# Designing a minibinder against an MmcQ/YjbR family protein

The target is an MmcQ/YjbR family DNA-binding protein from Actinomycetes.

Target sequence: MPTWTDVVAIGASLPEVQESTSYRTPALKVAGTLLARLRAESDGGLVVMCDLDEKAALLAQGAPFYTTPHYDGHGSILVDLESVDVAQLTELLQDAWRIKAPAKLRKRFDQTWREWRGPGRRPHAGPDPHRIGVRRRA

Starting binder sequence: MSPADRRELARINRTFEMNMLIADRIERLGGGASAAEHLASEIRRTAPRNHRIRLARLARKVERAAQ

The predicted pose of the binder on its target:
């Protein structure tokens, strides 16, 4: 099951995302803007920024997505880390990044992201000579 | 298929490609650490299933609109 350490690792793979704090709890921020954070309680609840239409769709799915009266009407969804699948968590964090990242950063990333995907358009992948010594040559 | 449906299809495919890119970056940034390799492996294992689910939902939406 995913942990906060996993959330941080996913966030670190996104441009300009760094671990920080918000309201005295661990947080991820993109260029200083809140992306996600743990709740103050140690229940594993993750707050992820999302737009209201996506929030409604996620709540309609049910677990692991929920909200509380405090978060009603806010552009964030609560996630039970113990039960969310990792790919879905990854998708949520990339969507939150896209919502909160400055437009200039988002535009630059959109222009270059295919270079990170694979050998046809990548900055890395397959047998890249400068990665000799790494088993997968990532 | 509507232009909105084509845009949604492109978004679904991009999300899958981004998941695979993120898994690769996690491994690279982790420098061989087993925790980073495990996380990347789990993303790669689960992302195809989520991709298929999203494609199936779009296909059903498109089919209903054609009837």
């Amino acid at each position: 099951m995913p942990t906060w350490t996993d959330v941080v690792a996913i966030g670190a793979s996104l441009p300009e995302v760094q671990e920080s704090t918000s309201y005295r709890t661990p947080a991820l921020k993109v260029a200083g803007t809140l992306l996600a954070r743990l709740r103050a309680e140690s229940d594993g609840g993750l707050v992820v920024m999302c737009d209201l239409d996506e929030k409604a769709a996620l709540l309609a799915q049910g677990a692991p997505f929920y909200t509380t009266p405090h978060y009603d009407g806010h552009g964030s969804i609560l996630v039970d880390l113990e039960s969310v699948d990792v790919a879905q968590l990854t998708e949520l964090l990339q969507d939150a990044w896209r919502i909160k990242a400055p437009a200039k950063l988002r535009k630059r990333f959109d222009q270059t992201w295919r270079e990170w995907r694979g050998p046809g358009r990548r900055p890395h992948a397959g047998p890249d000579p400068h990665r000799i010594g790494v088993r997968r040559r990532a | 298929m509507s232009p909105a449906d084509r845009r949604e299809l492109a978004r679904i495919n991009r999300t899958f490609e981004m998941n695979m890119l993120i898994a690769d970056r996690i491994e690279r940034l982790g420098g061989g650490a087993s925790a980073a390799e495990h996380l990347a492996s789990e993303i790669r294992r689960t992302a195809p299933r989520n991709h298929r689910i999203r494609l199936a939902r779009l296909a059903r939406k498109v089919e209903r609109a054609a009837q």

Every structure described here, like every gain, loss or neutral result, is a computed estimate rather than a measurement.

1. What happens when Ile22Gln puts a polar side chain in the binder's first helix? The mutation is predicted to be severely damaging. Ile22 packs against the target's Leu14, Thr90 and Gln94. Glutamine still touches Leu14 and forms hydrogen bonds to Ser13 and Gln94, but it leaves Thr90, and the binder's Arg14 comes away from target Trp113. The new bonds apparently cannot replace hydrophobic packing, so the starting sequence remains the working design.

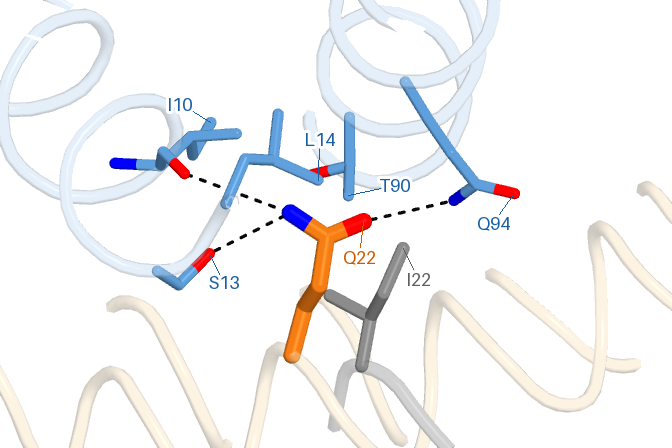
Ile22Gln near target Ser13, Leu14, Thr90 and Gln94, with the old side chain gray, the new one orange and target residues blue. Each close-up shows one of several predicted models, with close polar atoms joined by dashes; the text goes by what most predictions agree on, which may be fewer bonds.

2. How does Arg25Ser, one turn along the helix, fare? It is expected to hurt badly and is dropped. Arg25 lies against target Ser13 and hydrogen-bonds to its backbone. Serine is probably too short to do either, although the variant yields no reliable binding arrangement to inspect.

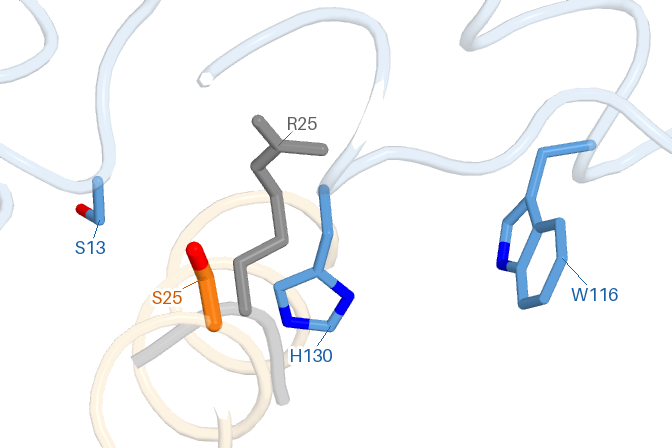
Arg25Ser with target Ser13, Trp116 and His130.

3. Can Asn50Leu substitute a hydrophobic group for an amide in the second helix? The swap is predicted to be tolerated, without a gain, so Asn50 stays. Its hydrogen bond to target Asp85 gives way to leucine packing on Ala87 and Gln88, while the binder's Glu42 loses touch with target Val86. These changes seem to roughly cancel.

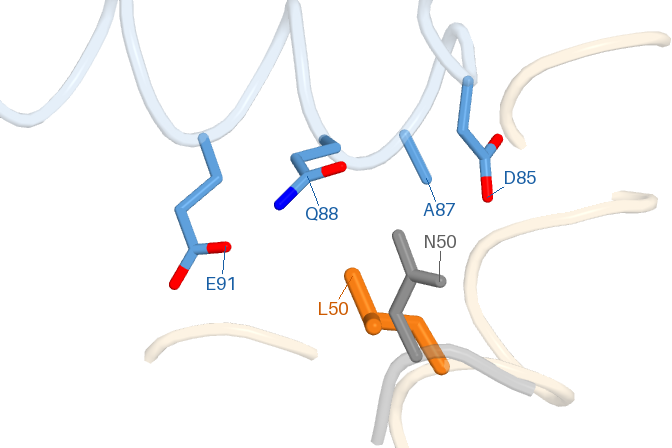
Asn50Leu with target Asp85, Ala87, Gln88 and Glu91.

4. What does an aromatic ring do in the first helix, through Asn19Tyr? It is predicted to destabilize the complex greatly and is discarded. Asn19 hydrogen-bonds to the target's Glu91 and Gln94. With tyrosine, the binder cannot be placed with confidence, perhaps because the ring is too bulky for this polar site.

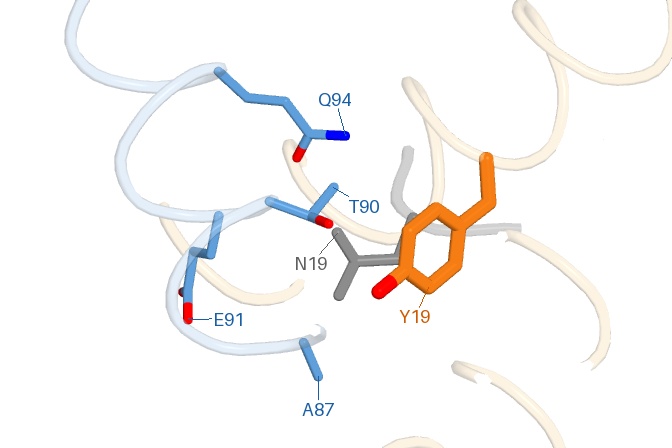
Asn19Tyr with target Ala87, Thr90, Glu91 and Gln94.

5. And how does a larger hydrophobic side chain fare in Ile26Trp? This mutation is expected to hurt a great deal and is not kept. Tryptophan touches target Ala9 and Ile10 just as isoleucine does, but the binder shifts. Despite new contacts elsewhere, including a salt bridge from binder Arg11 to target Asp95, Ile22 loses all its packing partners. The large ring may pry that neighbor out of place.

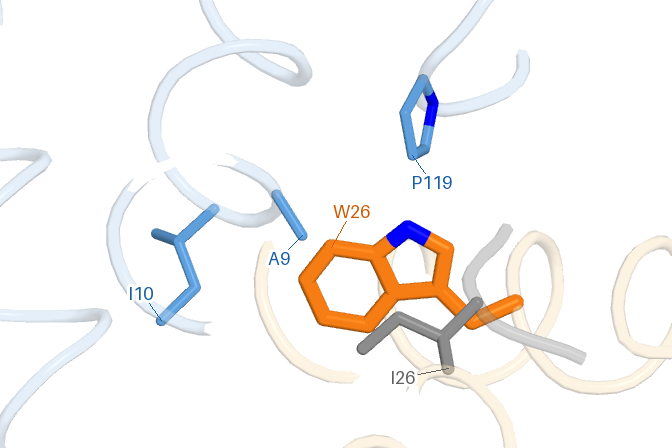
Ile26Trp with target Ala9, Ile10 and Pro119, the old binder overlaid on the new pose.

6. What comes of pairing Glu17Asp with Asn19Val? The pair is predicted to be highly damaging and is set aside. Glu17 normally rests on the target's Trp113 and Arg117 and forms a salt bridge with the latter. Aspartate has less reach, and valine cannot make the side-chain hydrogen bonds of Asn19. Either could matter, but no dependable structure emerges and the effects cannot be separated.

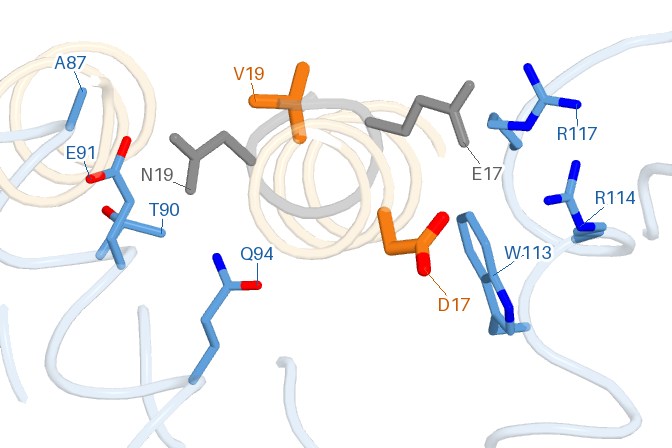
Glu17Asp and Asn19Val overlaid on the earlier design's pose, with target Glu91, Gln94, Trp113 and Arg117.

7. Does shortening an acidic side chain in the second helix, with Glu42Asp, matter? It is predicted to be neutral, and the working design is unchanged. Glu42 packs on target Val86, which aspartate only grazes, while binder Thr46 picks up contact with target Asp85. The Val86 contact from this position seems to be worth little.

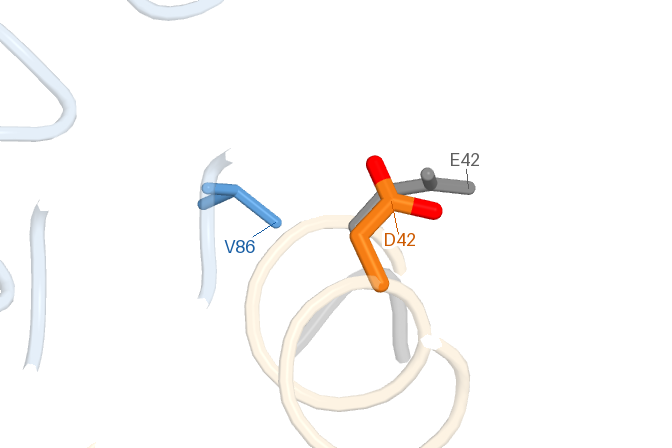
Glu42Asp beside target Val86.

8. What about a longer polar side chain nearby, with Thr46Gln? This is expected to help, and it enters the working design. Threonine hydrogen-bonds to the backbone of target Ala87. Glutamine bonds to the backbones of both Val86 and Ala87 and lies against Asp85, so its reach and amide group plausibly suit these exposed backbone atoms. Elsewhere, binder Arg11 gains a salt bridge to target Asp95, and Glu42 loses its packing on Val86.

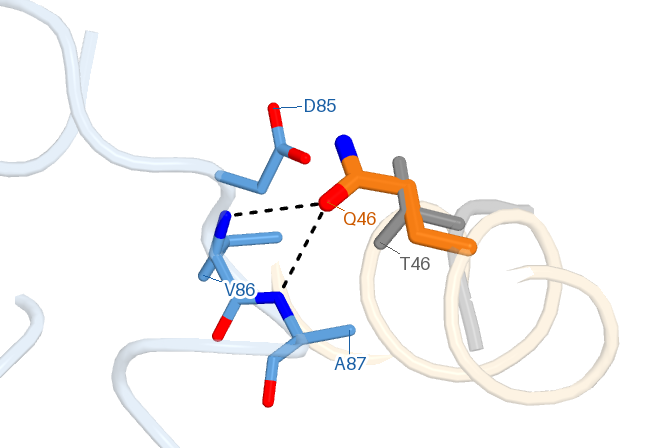
Thr46Gln with target Asp85, Val86 and Ala87.

9. How does the interface respond to Asn19Ser? The mutation is predicted to be advantageous and is carried forward. Serine keeps the hydrogen bond to target Gln94 but gives up the one to Glu91, and the salt bridge from binder Arg11 also disappears. These losses do not explain the gain, though a small polar residue may simply fit more easily here.

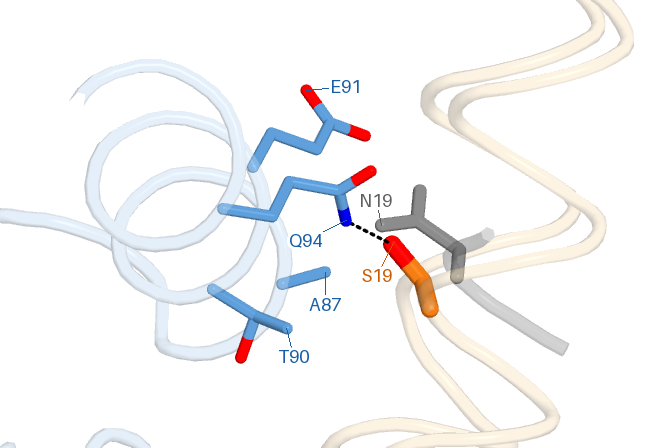
Asn19Ser with target Ala87, Thr90, Glu91 and Gln94.

10. What if Arg14Leu and Arg54Ile remove two positive charges from the binder? Together they are predicted to be tolerated but no better, so neither is kept. Arg14 sits near the like-charged target Arg98, whereas leucine packs on Trp113. Arg54 forms a salt bridge with target Glu91, which isoleucine hardly reaches. Binder Glu17 also switches its salt bridge from target Arg117 to Arg114. Relieved repulsion may offset lost attraction, but neither mutation is tested alone.

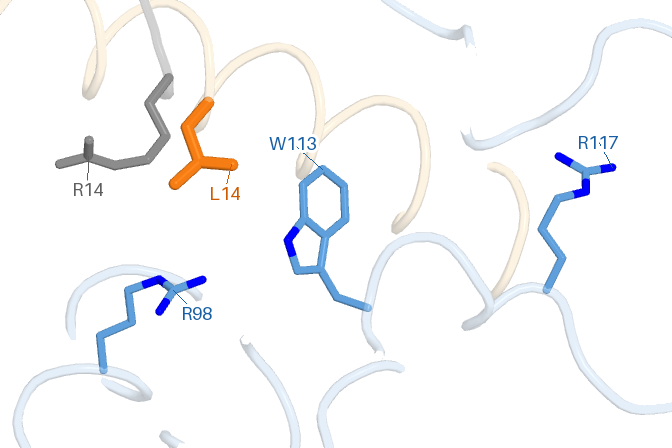
Arg14Leu, one of the two mutations, with target Arg98, Trp113 and Arg117.

11. What follows when Met18Arg and Ile22Asp add charges to the first helix? They are predicted to destabilize the complex severely and are dropped. Met18 packs against target Gln94, Phe109 and Trp113, and Ile22 against Leu14, Thr90 and Gln94. The variant has no trustworthy modelled position. Burying charges in these snug sites is probably costly, which agrees with round 1, although the share due to Met18Arg is unknown.

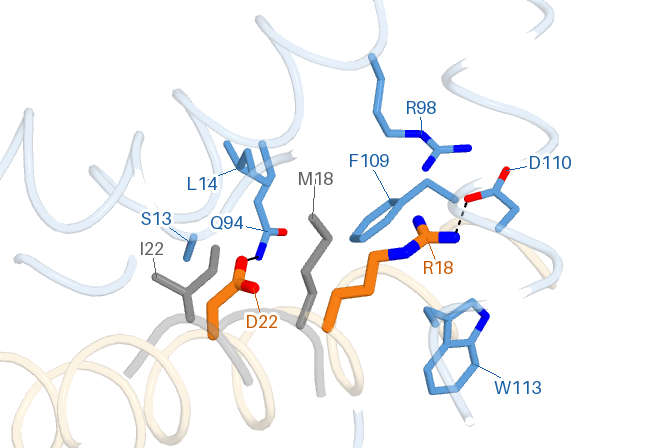
Met18Arg and Ile22Asp with target Leu14, Gln94, Arg98, Phe109 and Trp113.

12. How does the reversion Ser19Asn fare alongside Leu21Phe? The combination is predicted to stabilize the complex, and both mutations join the working design. Leu21 touches only target Trp113 at this stage, while phenylalanine packs against Phe109, Thr112, Trp113 and Trp116. Residue 19 trades its hydrogen bond to target Gln94 for one to Glu91.

The binder also shifts: its Met20 and Asp24 reach target Trp116, its Arg25 meets Phe109, and its Arg14 moves away from Arg98. Its Ile22 and Ile26 lose target Leu14 and Ala9, respectively. A ring nestling among aromatic residues is an attractive explanation for the gain, but Leu21Phe is not tried by itself.

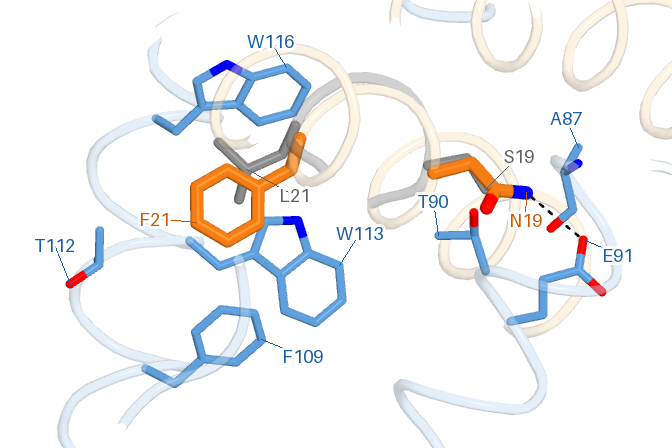
Ser19Asn and Leu21Phe with target Glu91, Phe109, Thr112, Trp113 and Trp116, the old binder overlaid on the new pose.

13. Does Ala65Ser, near the binder's C-terminus, have an effect? It is expected to make no real difference and is left out. Neither side chain makes lasting contact with the target, so the added hydroxyl has no evident partner there.

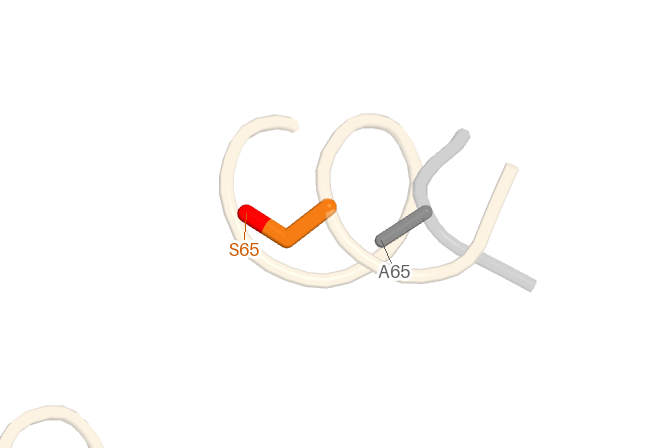
Ala65Ser, with no target residue close enough to be drawn.

14. What happens with a smaller, more polar residue in Ile26Thr? It is predicted to be tolerated, with no advantage, and Ile26 stays. Isoleucine now packs only on target Ile10, while threonine brushes Ala9, Ile10 and Ser13. Binder Glu17 gains a contact with target Pro123. Taken with round 5, this suggests that position 26 accepts lighter packing more readily than extra bulk.

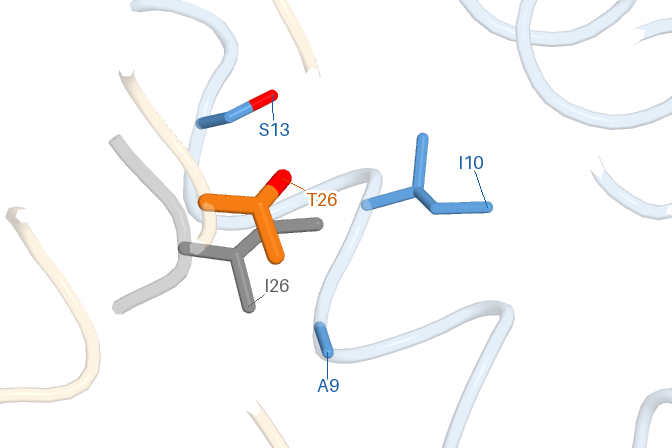
Ile26Thr with target Ala9, Ile10 and Ser13.

15. What does Pro48Arg do in the second helix? It is expected to help and is adopted. Proline has no stable target contact, and arginine only skims target His124. Meanwhile binder Leu39 loses contact with target Val86, and Gln46 loses its bond to the Ala87 backbone. The contacts do not account for the improvement. Removing a proline, which tends to disrupt helices, might benefit the binder's own fold.

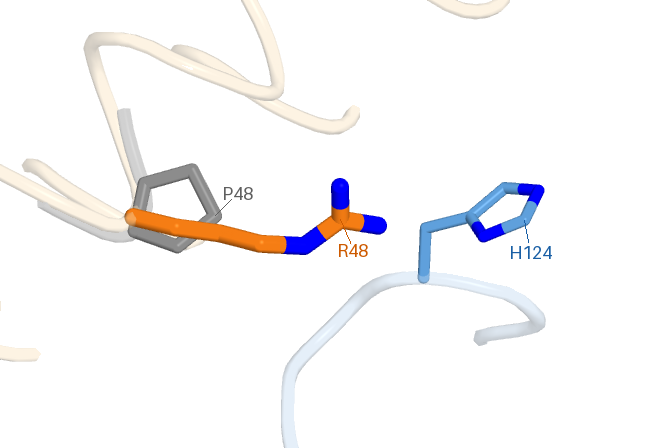
Pro48Arg near target His124.

16. What if Glu42Ala trims that acidic side chain to a methyl group? The change is predicted to be neutral and is not retained. Glutamate and alanine both make only glancing contact with target Val86. As in round 7, position 42 appears to contribute little.

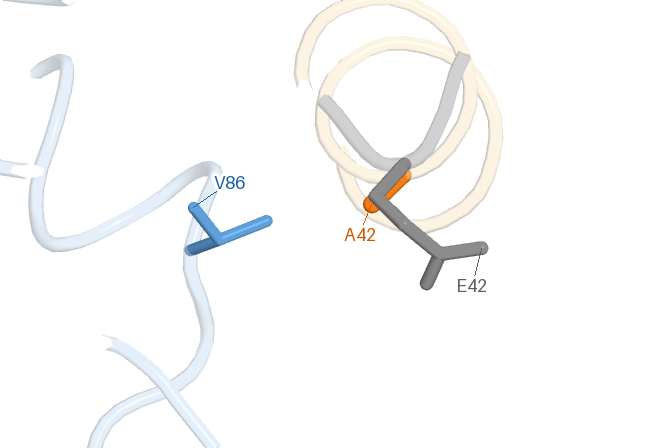
Glu42Ala beside target Val86.

The best design overall is the working design from round 15. It carries Leu21Phe, Thr46Gln and Pro48Arg, with position 19 back to asparagine. It is predicted to be far better than the start, and its interface is modelled with confidence.

Final binder sequence: MSPADRRELARINRTFEMNMFIADRIERLGGGASAAEHLASEIRRQARRNHRIRLARLARKVERAAQ

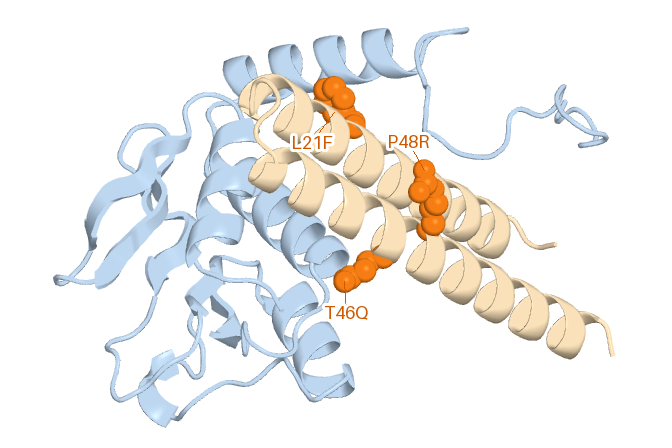
The final complex, with the target pale blue, the binder pale orange and side chains that differ from the start shown as orange spheres.

What does this target want from a binder? The predictions favor a first helix with hydrophobic side chains at 18, 21 and 22. Met18 and Phe21 cover the target's aromatic patch of Phe109, Trp113 and Trp116, while Ile22 rests on Thr90 and Gln94. Around them, the models favor a long arginine at 25 reaching the target's Ser13 backbone, and a compact hydrogen-bonding residue at 19, serine or asparagine, facing Glu91 and Gln94. Binder Glu17 pairs with target Arg117, though its value is not isolated.

On the second helix, the predictions favor glutamine at 46 against the target's Val86 backbone and arginine over proline at 48. Binder Arg49 and Asn50 engage target Asp85, and Arg54 pairs with Glu91, though replacements at 50 and 54 are tolerated in the variants tried, as are those at 42 and 65. The predictions argue against a polar or charged residue at 22, a short one at 25, and large rings at 19 or 26.